Side-chain changes in a nanobody against an outer membrane usher protein

The target is an outer membrane usher protein from Gammaproteobacteria, possibly a single domain of it: MDIENSVITTTLTEGAIGYAKLDTRKGYQIMGVIRLADGSHPPLGISVKDETSHKELGLVADGGFVYLNGIQDDSKLTLRWGDKSCFIQPPKSSNLTTGTVILPCIS

The binder is a 117-residue nanobody, numbered sequentially along its chain, and it starts as: QVQLQESGGGLVQAGGSLRLSCAASGSISSFAYMGWYRQAPGKQRELVAVIIIGVTSYADSVKGRFTISRDNAKNTVYLQMDSLRPEDTAVYYCNAQANDPSATRYWGQGTQVTVSS

Predicted structure:
């Protein structure tokens, strides 16, 4: 059966044994800039959390920059600060580009 | 298991300088970020400075006075604090996040910085 870090190339090889050990939830990374509908960004230091697990996957830095770690294709992300909140649907691993992506955070 | 150990705190006169260090030990190959938070009496813990994948960020209250740096070979992060003010008085905590799917956050025990007028 397919697992979260399994790839379309599921050929089992000796060279892949180290990646096939029991970490079935290995995620991917995103470098992004978070933007709200008004073009602004959340404040410095706000956590970007997985909606389901509540794990912090990244921290908002200057200008809305964020490095997100442990993203799954089915992840949905939430941010909360003061009386505000927003969510991000991250791009799928198959749609990632190199470099920094814009991450709209929708209320 | 990862441990973070802060050092360099102490008592200093306003206008003075301190340099904090935080060394990481344990079986982890890299961190997504390392940085510093502080908590003053009666206040919530706040982010002071962080390095995320080589990019530095600072709270507005410390910009131009504090400098964060990282020595990857030693798994150590530093906070150079210049032009210190009494309002910088706080316990300073080192923080890091594992660069793996666990995204585990680690915290040091904290080091007291007291700035007297």
């Amino acid at each position: 059966m397919d697992i979260e870090n399994s790839v379309i190339t599921t050929t089992l090889t000796e060279g892949a044994i180290g990646y096939a050990k029991l970490d079935t939830r290995k995620g991917y990374q995103i470098m992004g800039v978070i933007r709200l509908a008004d073009g602004s960004h959340p404040p410095l230091g706000i956590s970007v959390k997985d909606e389901t697990s509540h794990k912090e996957l990244g921290l908002v830095a200057d200008g809305g920059f964020v490095y997100l770690n442990g993203i799954q294709d089915d992840s949905k992300l939430t941010l909360r600060w003061g009386d505000k909140s927003c969510f991000i649907q991250p791009p799928k691993s198959s749609n990632l580009t190199t470099g920094t992506v814009i991450l709209p955070c929708i209320s | 298991q990862v441990q973070l150990q802060e050092s360099g705190g102490g008592l200093v006169q306003a206008g003075g300088s301190l340099r904090l260090s935080c060394a990481a030990s344990g079986s982890i190959s890299s961190f997504a970020y390392m940085g510093w938070y502080r908590q003053a009496p009666g206040k919530q813990r706040e982010l002071v400075a962080v390095i995320i994948i080589g990019v530095t960020s600072y709270a507005d209250s410390v910009k131009g006075r504090f400098t964060i740096s990282r020595d990857n070979a030693k798994n150590t992060v530093y906070l150079q604090m210049d032009s210190l003010r009494p309002e910088d008085t706080a316990v300073y905590y080192c923080n890091a996040q594992a660069n793996d799917p666990s995204a585990t956050r680690y915290w040091g025990q904290g080091t007291q910085v007291t700035v007297s007028s």

The site combines hydrophobic strand residues of the target (M31, L59, A61, F65 and Y67) with polar ones (D62 and N69) and loop residues such as K26, L44, K55 and E56. The nanobody's CDR1 and CDR2 lie mostly over the hydrophobic part, CDR3 reaches the polar residues, and framework L47 rests on target L44. All structures and binding effects described here are computed rather than measured.

Trial 1. A103V and R105S alter CDR3, where A103 only grazes target E56, L57 and N69, and R105 forms a salt bridge with E56. Predicted affinity is far lower, and the starting design stays. The variant has no reliable pose. Serine may be too short to replace arginine's contact with E56, or valine may crowd its neighbors.

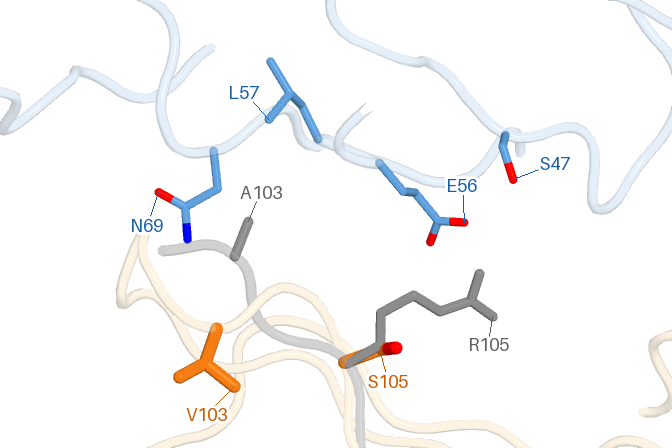
R105S and A103V near target E56, L57 and N69, with old side chains gray, new ones orange and target residues blue. In every panel, a dashed line is a polar contact in that particular model; the text counts only contacts that most of the models share.

Trial 2. V55R replaces a CDR2 valine lying against target F65, and S102R replaces a CDR3 serine that brushes target K55. The pair is predicted to weaken binding greatly and is dropped. No convincing complex emerges. One arginine brings charge to a hydrophobic contact and the other approaches a lysine, so either could be responsible.

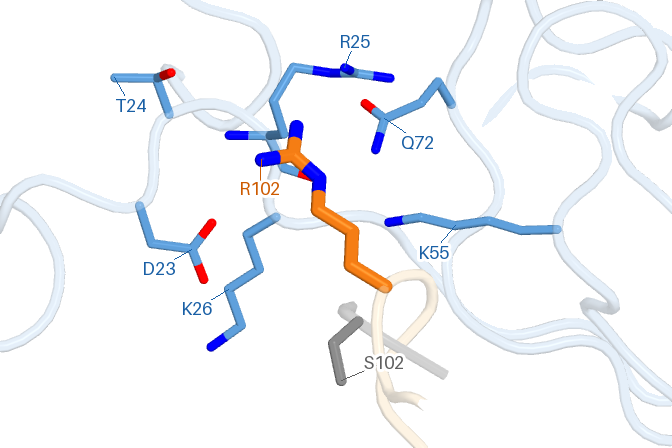
S102R with target R25, K26 and K55.

Trial 3. D100Y and P101L change adjacent CDR3 residues. D100 has little contact with target N69, while P101 sits against target K26. The predicted effect is strongly negative, so neither is kept. The nanobody's placement becomes uncertain, perhaps because the loop needs proline's rigidity or cannot accommodate tyrosine.

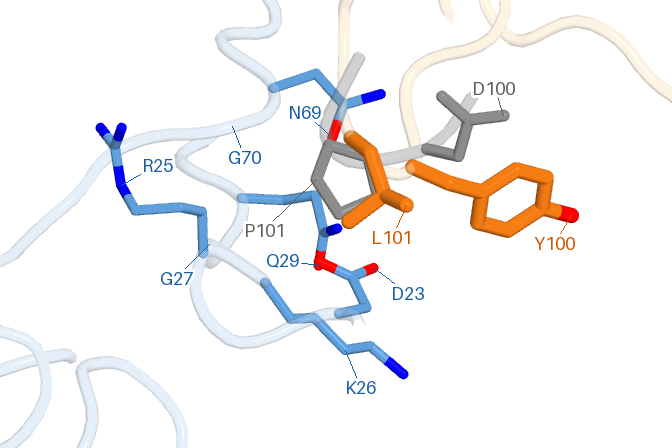
P101L and D100Y with target K26, G27 and N69.

Trial 4. V55F puts an aromatic ring at the contact with target F65, and A98L enlarges a CDR3 residue that skims target N69. By the score, the variant is far inferior and is set aside. It yields no dependable binding geometry. Both changes add hydrophobic bulk, which may not fit in the space available.

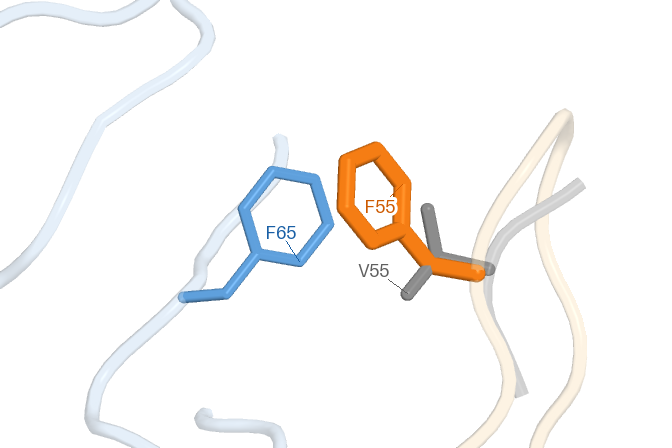
V55F beside target F65.

Trial 5. Y33K replaces a CDR1 tyrosine that hydrogen-bonds to target E56 and leans on L59. S57Y replaces a CDR2 serine that contacts target A61 and D62 and hydrogen-bonds to the D62 backbone. Predicted affinity is much lower, and both are discarded. The pose is unresolved. Lysine could in principle pair with E56, but tyrosine is unlikely to reproduce serine's short-range backbone bond.

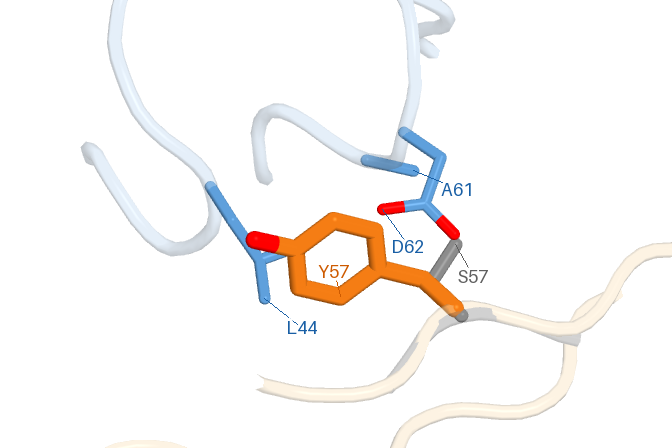
S57Y with target L44, A61 and D62.

Trial 6. V55T adds a hydroxyl at the contact with target F65, while S57V removes the one next to the target D62 backbone. Together they are predicted to weaken binding sharply, and the starting design remains the best design so far. No pose can be trusted. Although sizes change little, the pair plausibly mismatches polarity at both places.

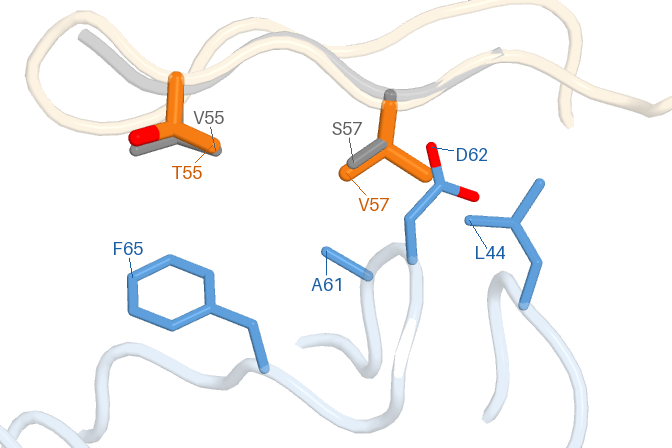
S57V and V55T with target A61, D62 and F65.

Trial 7. Y33Q and R105Q change two partners of target E56: the tyrosine that hydrogen-bonds to it while touching L59, and the arginine that forms the salt bridge. The predicted effect is positive, and both are carried forward. Q33 keeps the L59 contact but loses the bond to E56, which now accepts a hydrogen bond from Q105. The salt bridge is therefore dispensable in this setting. Smaller side chains may let the loops settle better, though neither change is tested alone.

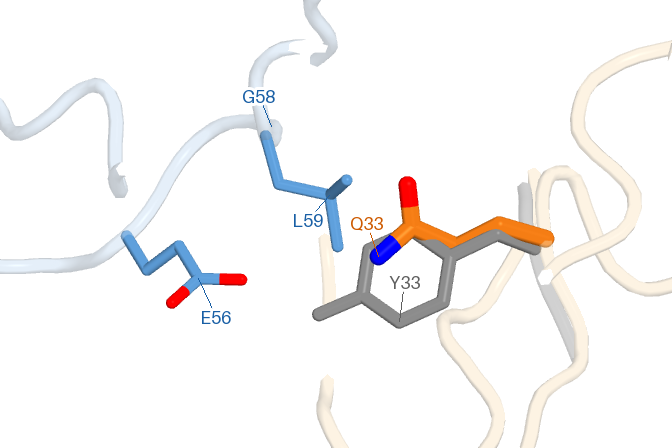
Y33Q with target E56, G58 and L59.

Trial 8. Y58R changes a CDR2 residue at the fringe of target L44 and D62. S102N changes a serine that, in the best design so far, makes a backbone hydrogen bond with target K55. This variant is far inferior by the score and is not retained. It lacks a credible pose. Asparagine could disturb the local backbone, or losing tyrosine could unsettle CDR2.

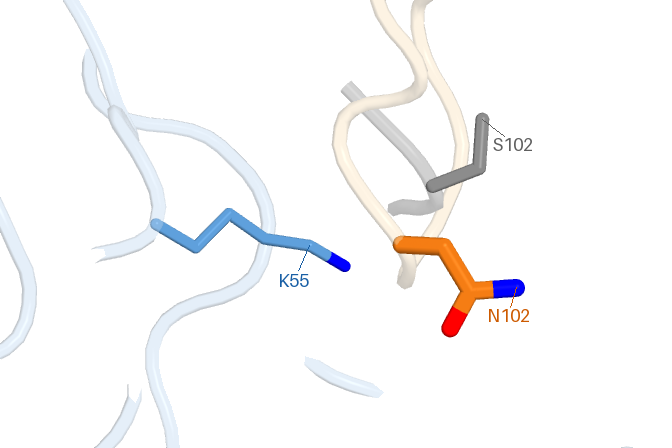
S102N beside target K55.

Trial 9. V50M lengthens a CDR2 residue that just reaches target L59, and I53V shortens one that rests on target M31 and Y67. Predicted affinity is far lower, so the trial 7 design stays. The complex is poorly defined. Methionine might crowd L59, but its effect cannot be separated from that of the shorter residue at 53.

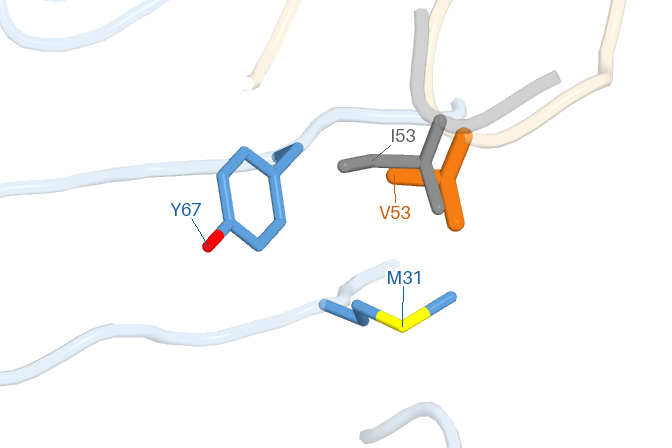
I53V with target M31 and Y67.

Trial 10. A32S adds a hydroxyl to the CDR1 alanine against target Y67, and S102I puts a branched side chain at the backbone bond with target K55. The predicted effect is strongly negative, and the pair is dropped. There is no settled pose. The hydroxyl may suit the aromatic contact poorly, or isoleucine may restrict CDR3.

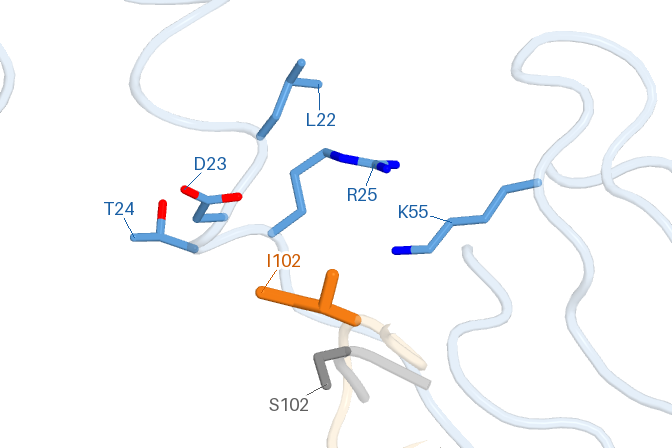
S102I with target D23, R25 and K55.

Trial 11. I53V again trims the residue on target M31 and Y67, this time with S102K at the backbone bond to target K55. The combination is predicted to weaken binding greatly and is left behind. Its docking is uncertain. Lysine near K55 could be repelled, although neutral replacements at 102 also appear in poorly scoring variants, so size may matter more than charge.

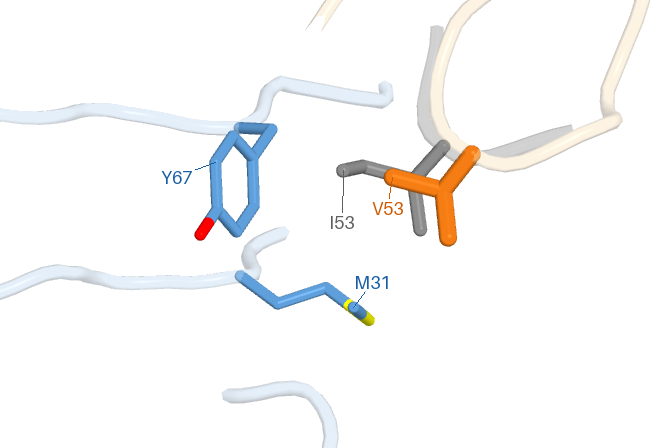
The I53V change beside target M31 and Y67.

Trial 12. P101E replaces the proline now resting on target G27, and A103Y enlarges the alanine that lightly touches target K55, E56 and N69. The score puts the variant far below the best design so far, which stays. No clear binding arrangement is found. As in trial 3, losing proline while adding a large ring may distort CDR3.

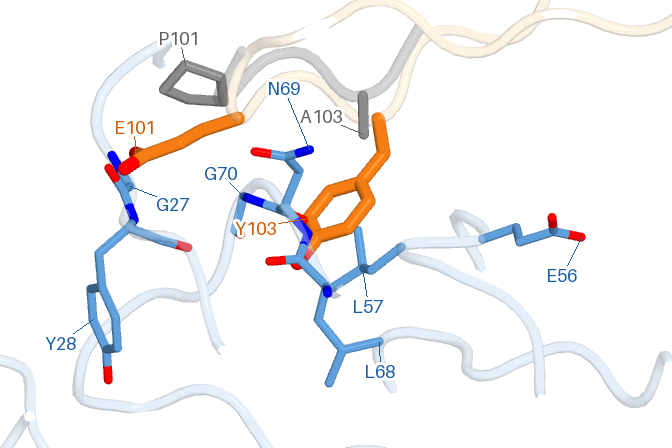
A103Y and P101E with target G27, E56, L57 and N69.

Trial 13. I53Y introduces a ring against target M31 and Y67, while A98T adds a branched polar group near target N69. Predicted affinity is much lower, and neither change survives. With no trustworthy pose to inspect, crowding at either position is only a possible explanation.

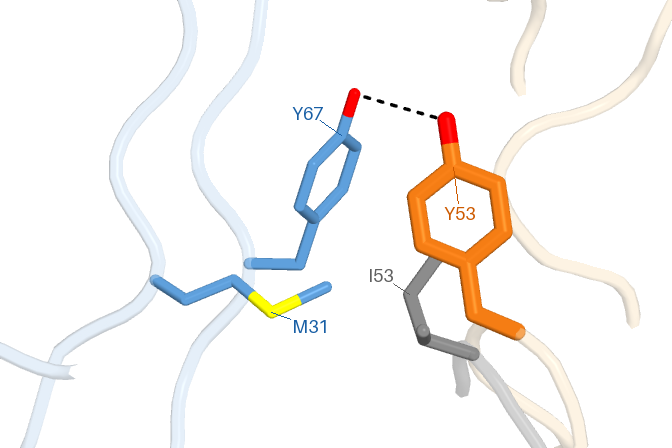
I53Y with target M31 and Y67.

Trial 14. I53V shortens the residue on target M31 and Y67, now alongside T56I at a CDR2 position that hardly meets target D62. This pair is predicted to strengthen binding and joins the best design so far. V53 contacts F65 and Y67, and binder P101 regains target K26. I56 remains marginal to the interface, so any contribution may come through the shape of CDR2. Valine is evidently acceptable at 53, which casts suspicion on its partners in trials 9 and 11.

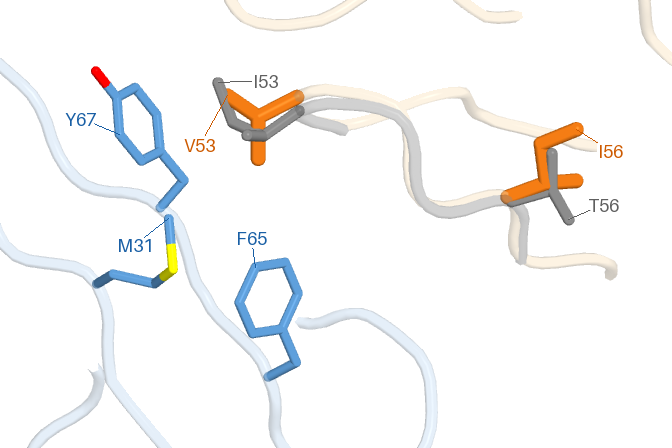
I53V and T56I with target M31, F65 and Y67.

Trial 15. S57N alters the serine bonded to the target D62 backbone, and A103K replaces an alanine that now sits against target L57. The predicted effect is strongly negative, so the trial 14 design stands. The variant cannot be placed reliably. Every replacement tried at these two positions is larger than the original, suggesting tight space at one or both.

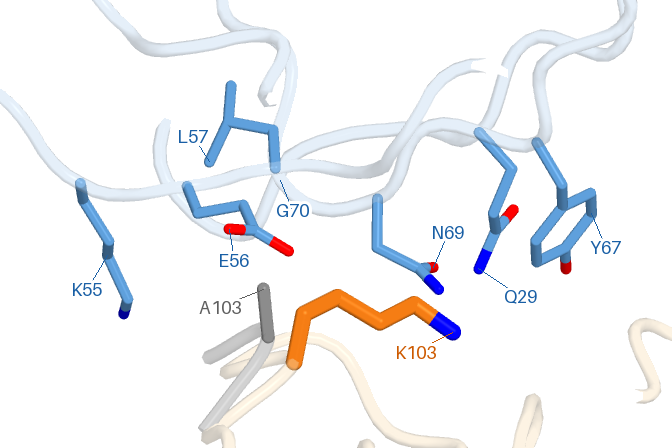
A103K with target K55, E56, L57 and N69.

Trial 16. Q33Y restores tyrosine where glutamine touches target L59, and G54D changes a CDR2 glycine with no persistent target contact. By the score the variant is far inferior, and it is discarded. Y33 keeps L59 and recovers its hydrogen bond to E56, while D54 makes no lasting contact. Elsewhere, binder I52 gains target A61, V53 trades F65 for M31, and P101 loses G27. Binder N99 loses its hydrogen bond to target N69 as A98 gains a backbone bond there. This rearrangement may cost more than the recovered E56 bond provides.

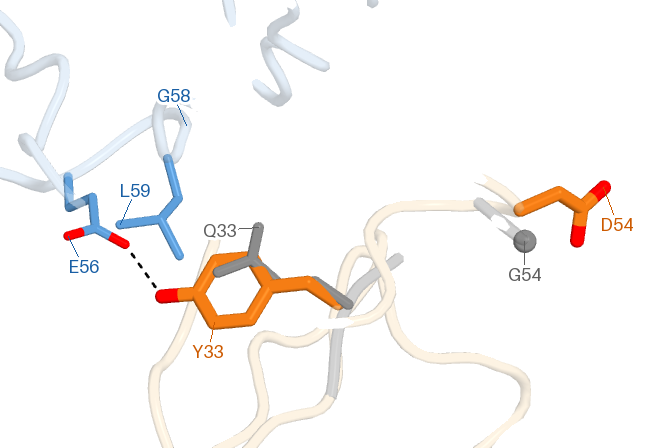
Q33Y and G54D with target E56, G58 and L59.

Trial 17. I52V shortens a CDR2 residue lying on target L59 and F65, and G54E replaces the glycine that has no regular target partner. Predicted affinity is higher, and both changes are kept. V52 reaches A61 as well as L59 and F65, while E54 has no stable contact. Binder V53 adds target M31 and S57 adds L44, although L47 loses target G45 and A103 loses L57. The smaller valine may seat CDR2 more closely, but an indirect effect of E54 is also possible.

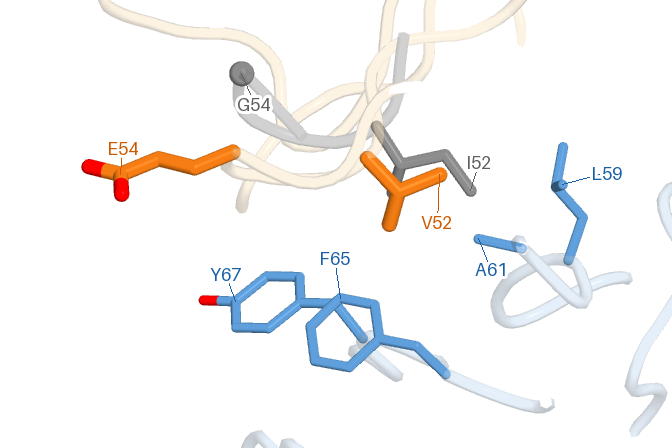
I52V and G54E with target L59, A61, F65 and Y67.

Trial 18. V52I enlarges the residue on target L59, A61 and F65, and S102M changes the serine whose backbone bonds with target K55. The pair is predicted to weaken binding greatly and is dropped. No convincing pose remains. Earlier designs dock with I52, whereas every variant replacing S102 fares poorly, so methionine is the likelier cause.

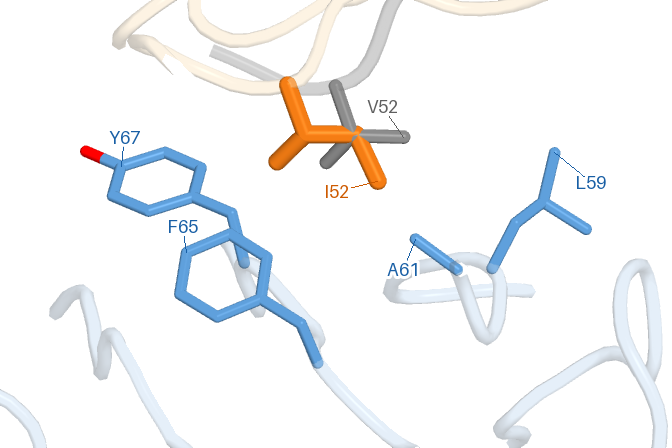
V52I with target L59, A61, F65 and Y67.

The best design overall comes from trial 17 and carries Y33Q, I52V, I53V, G54E, T56I and R105Q. It has a confidently modelled interface and is far superior to the start by the score. Its sequence is: QVQLQESGGGLVQAGGSLRLSCAASGSISSFAQMGWYRQAPGKQRELVAVIVVEVISYADSVKGRFTISRDNAKNTVYLQMDSLRPEDTAVYYCNAQANDPSATQYWGQGTQVTVSS

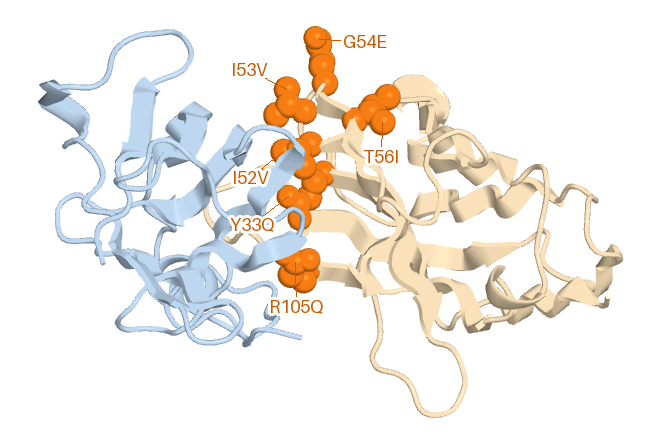
The final complex, with the target pale blue, the binder pale orange and side chains that differ from the start as orange spheres.

Against this target, the predictions favor compact hydrophobic side chains over the strands. Binder valines at 50, 52, 53 and 55 together cover target M31, L59, A61, F65 and Y67. Binder A32 adds a contact with Y67, Q33 with L59, and L47 with L44.

Around that patch, they favor neutral hydrogen-bonding groups. Binder S57 meets the target D62 backbone, Q97 the E56 backbone, Q105 E56, and N99 both Y67 and N69. In CDR3, P101 rests on target K26 and G27, and the S102 backbone bonds with K55.

The changes to avoid, on these predictions, are added bulk at binder positions 50, 53, 57, 98, 102 and 103, and replacement of V55 or P101. Because all changes come in pairs, these cautions are inferences, best supported at 57, 102 and the other repeatedly tested positions.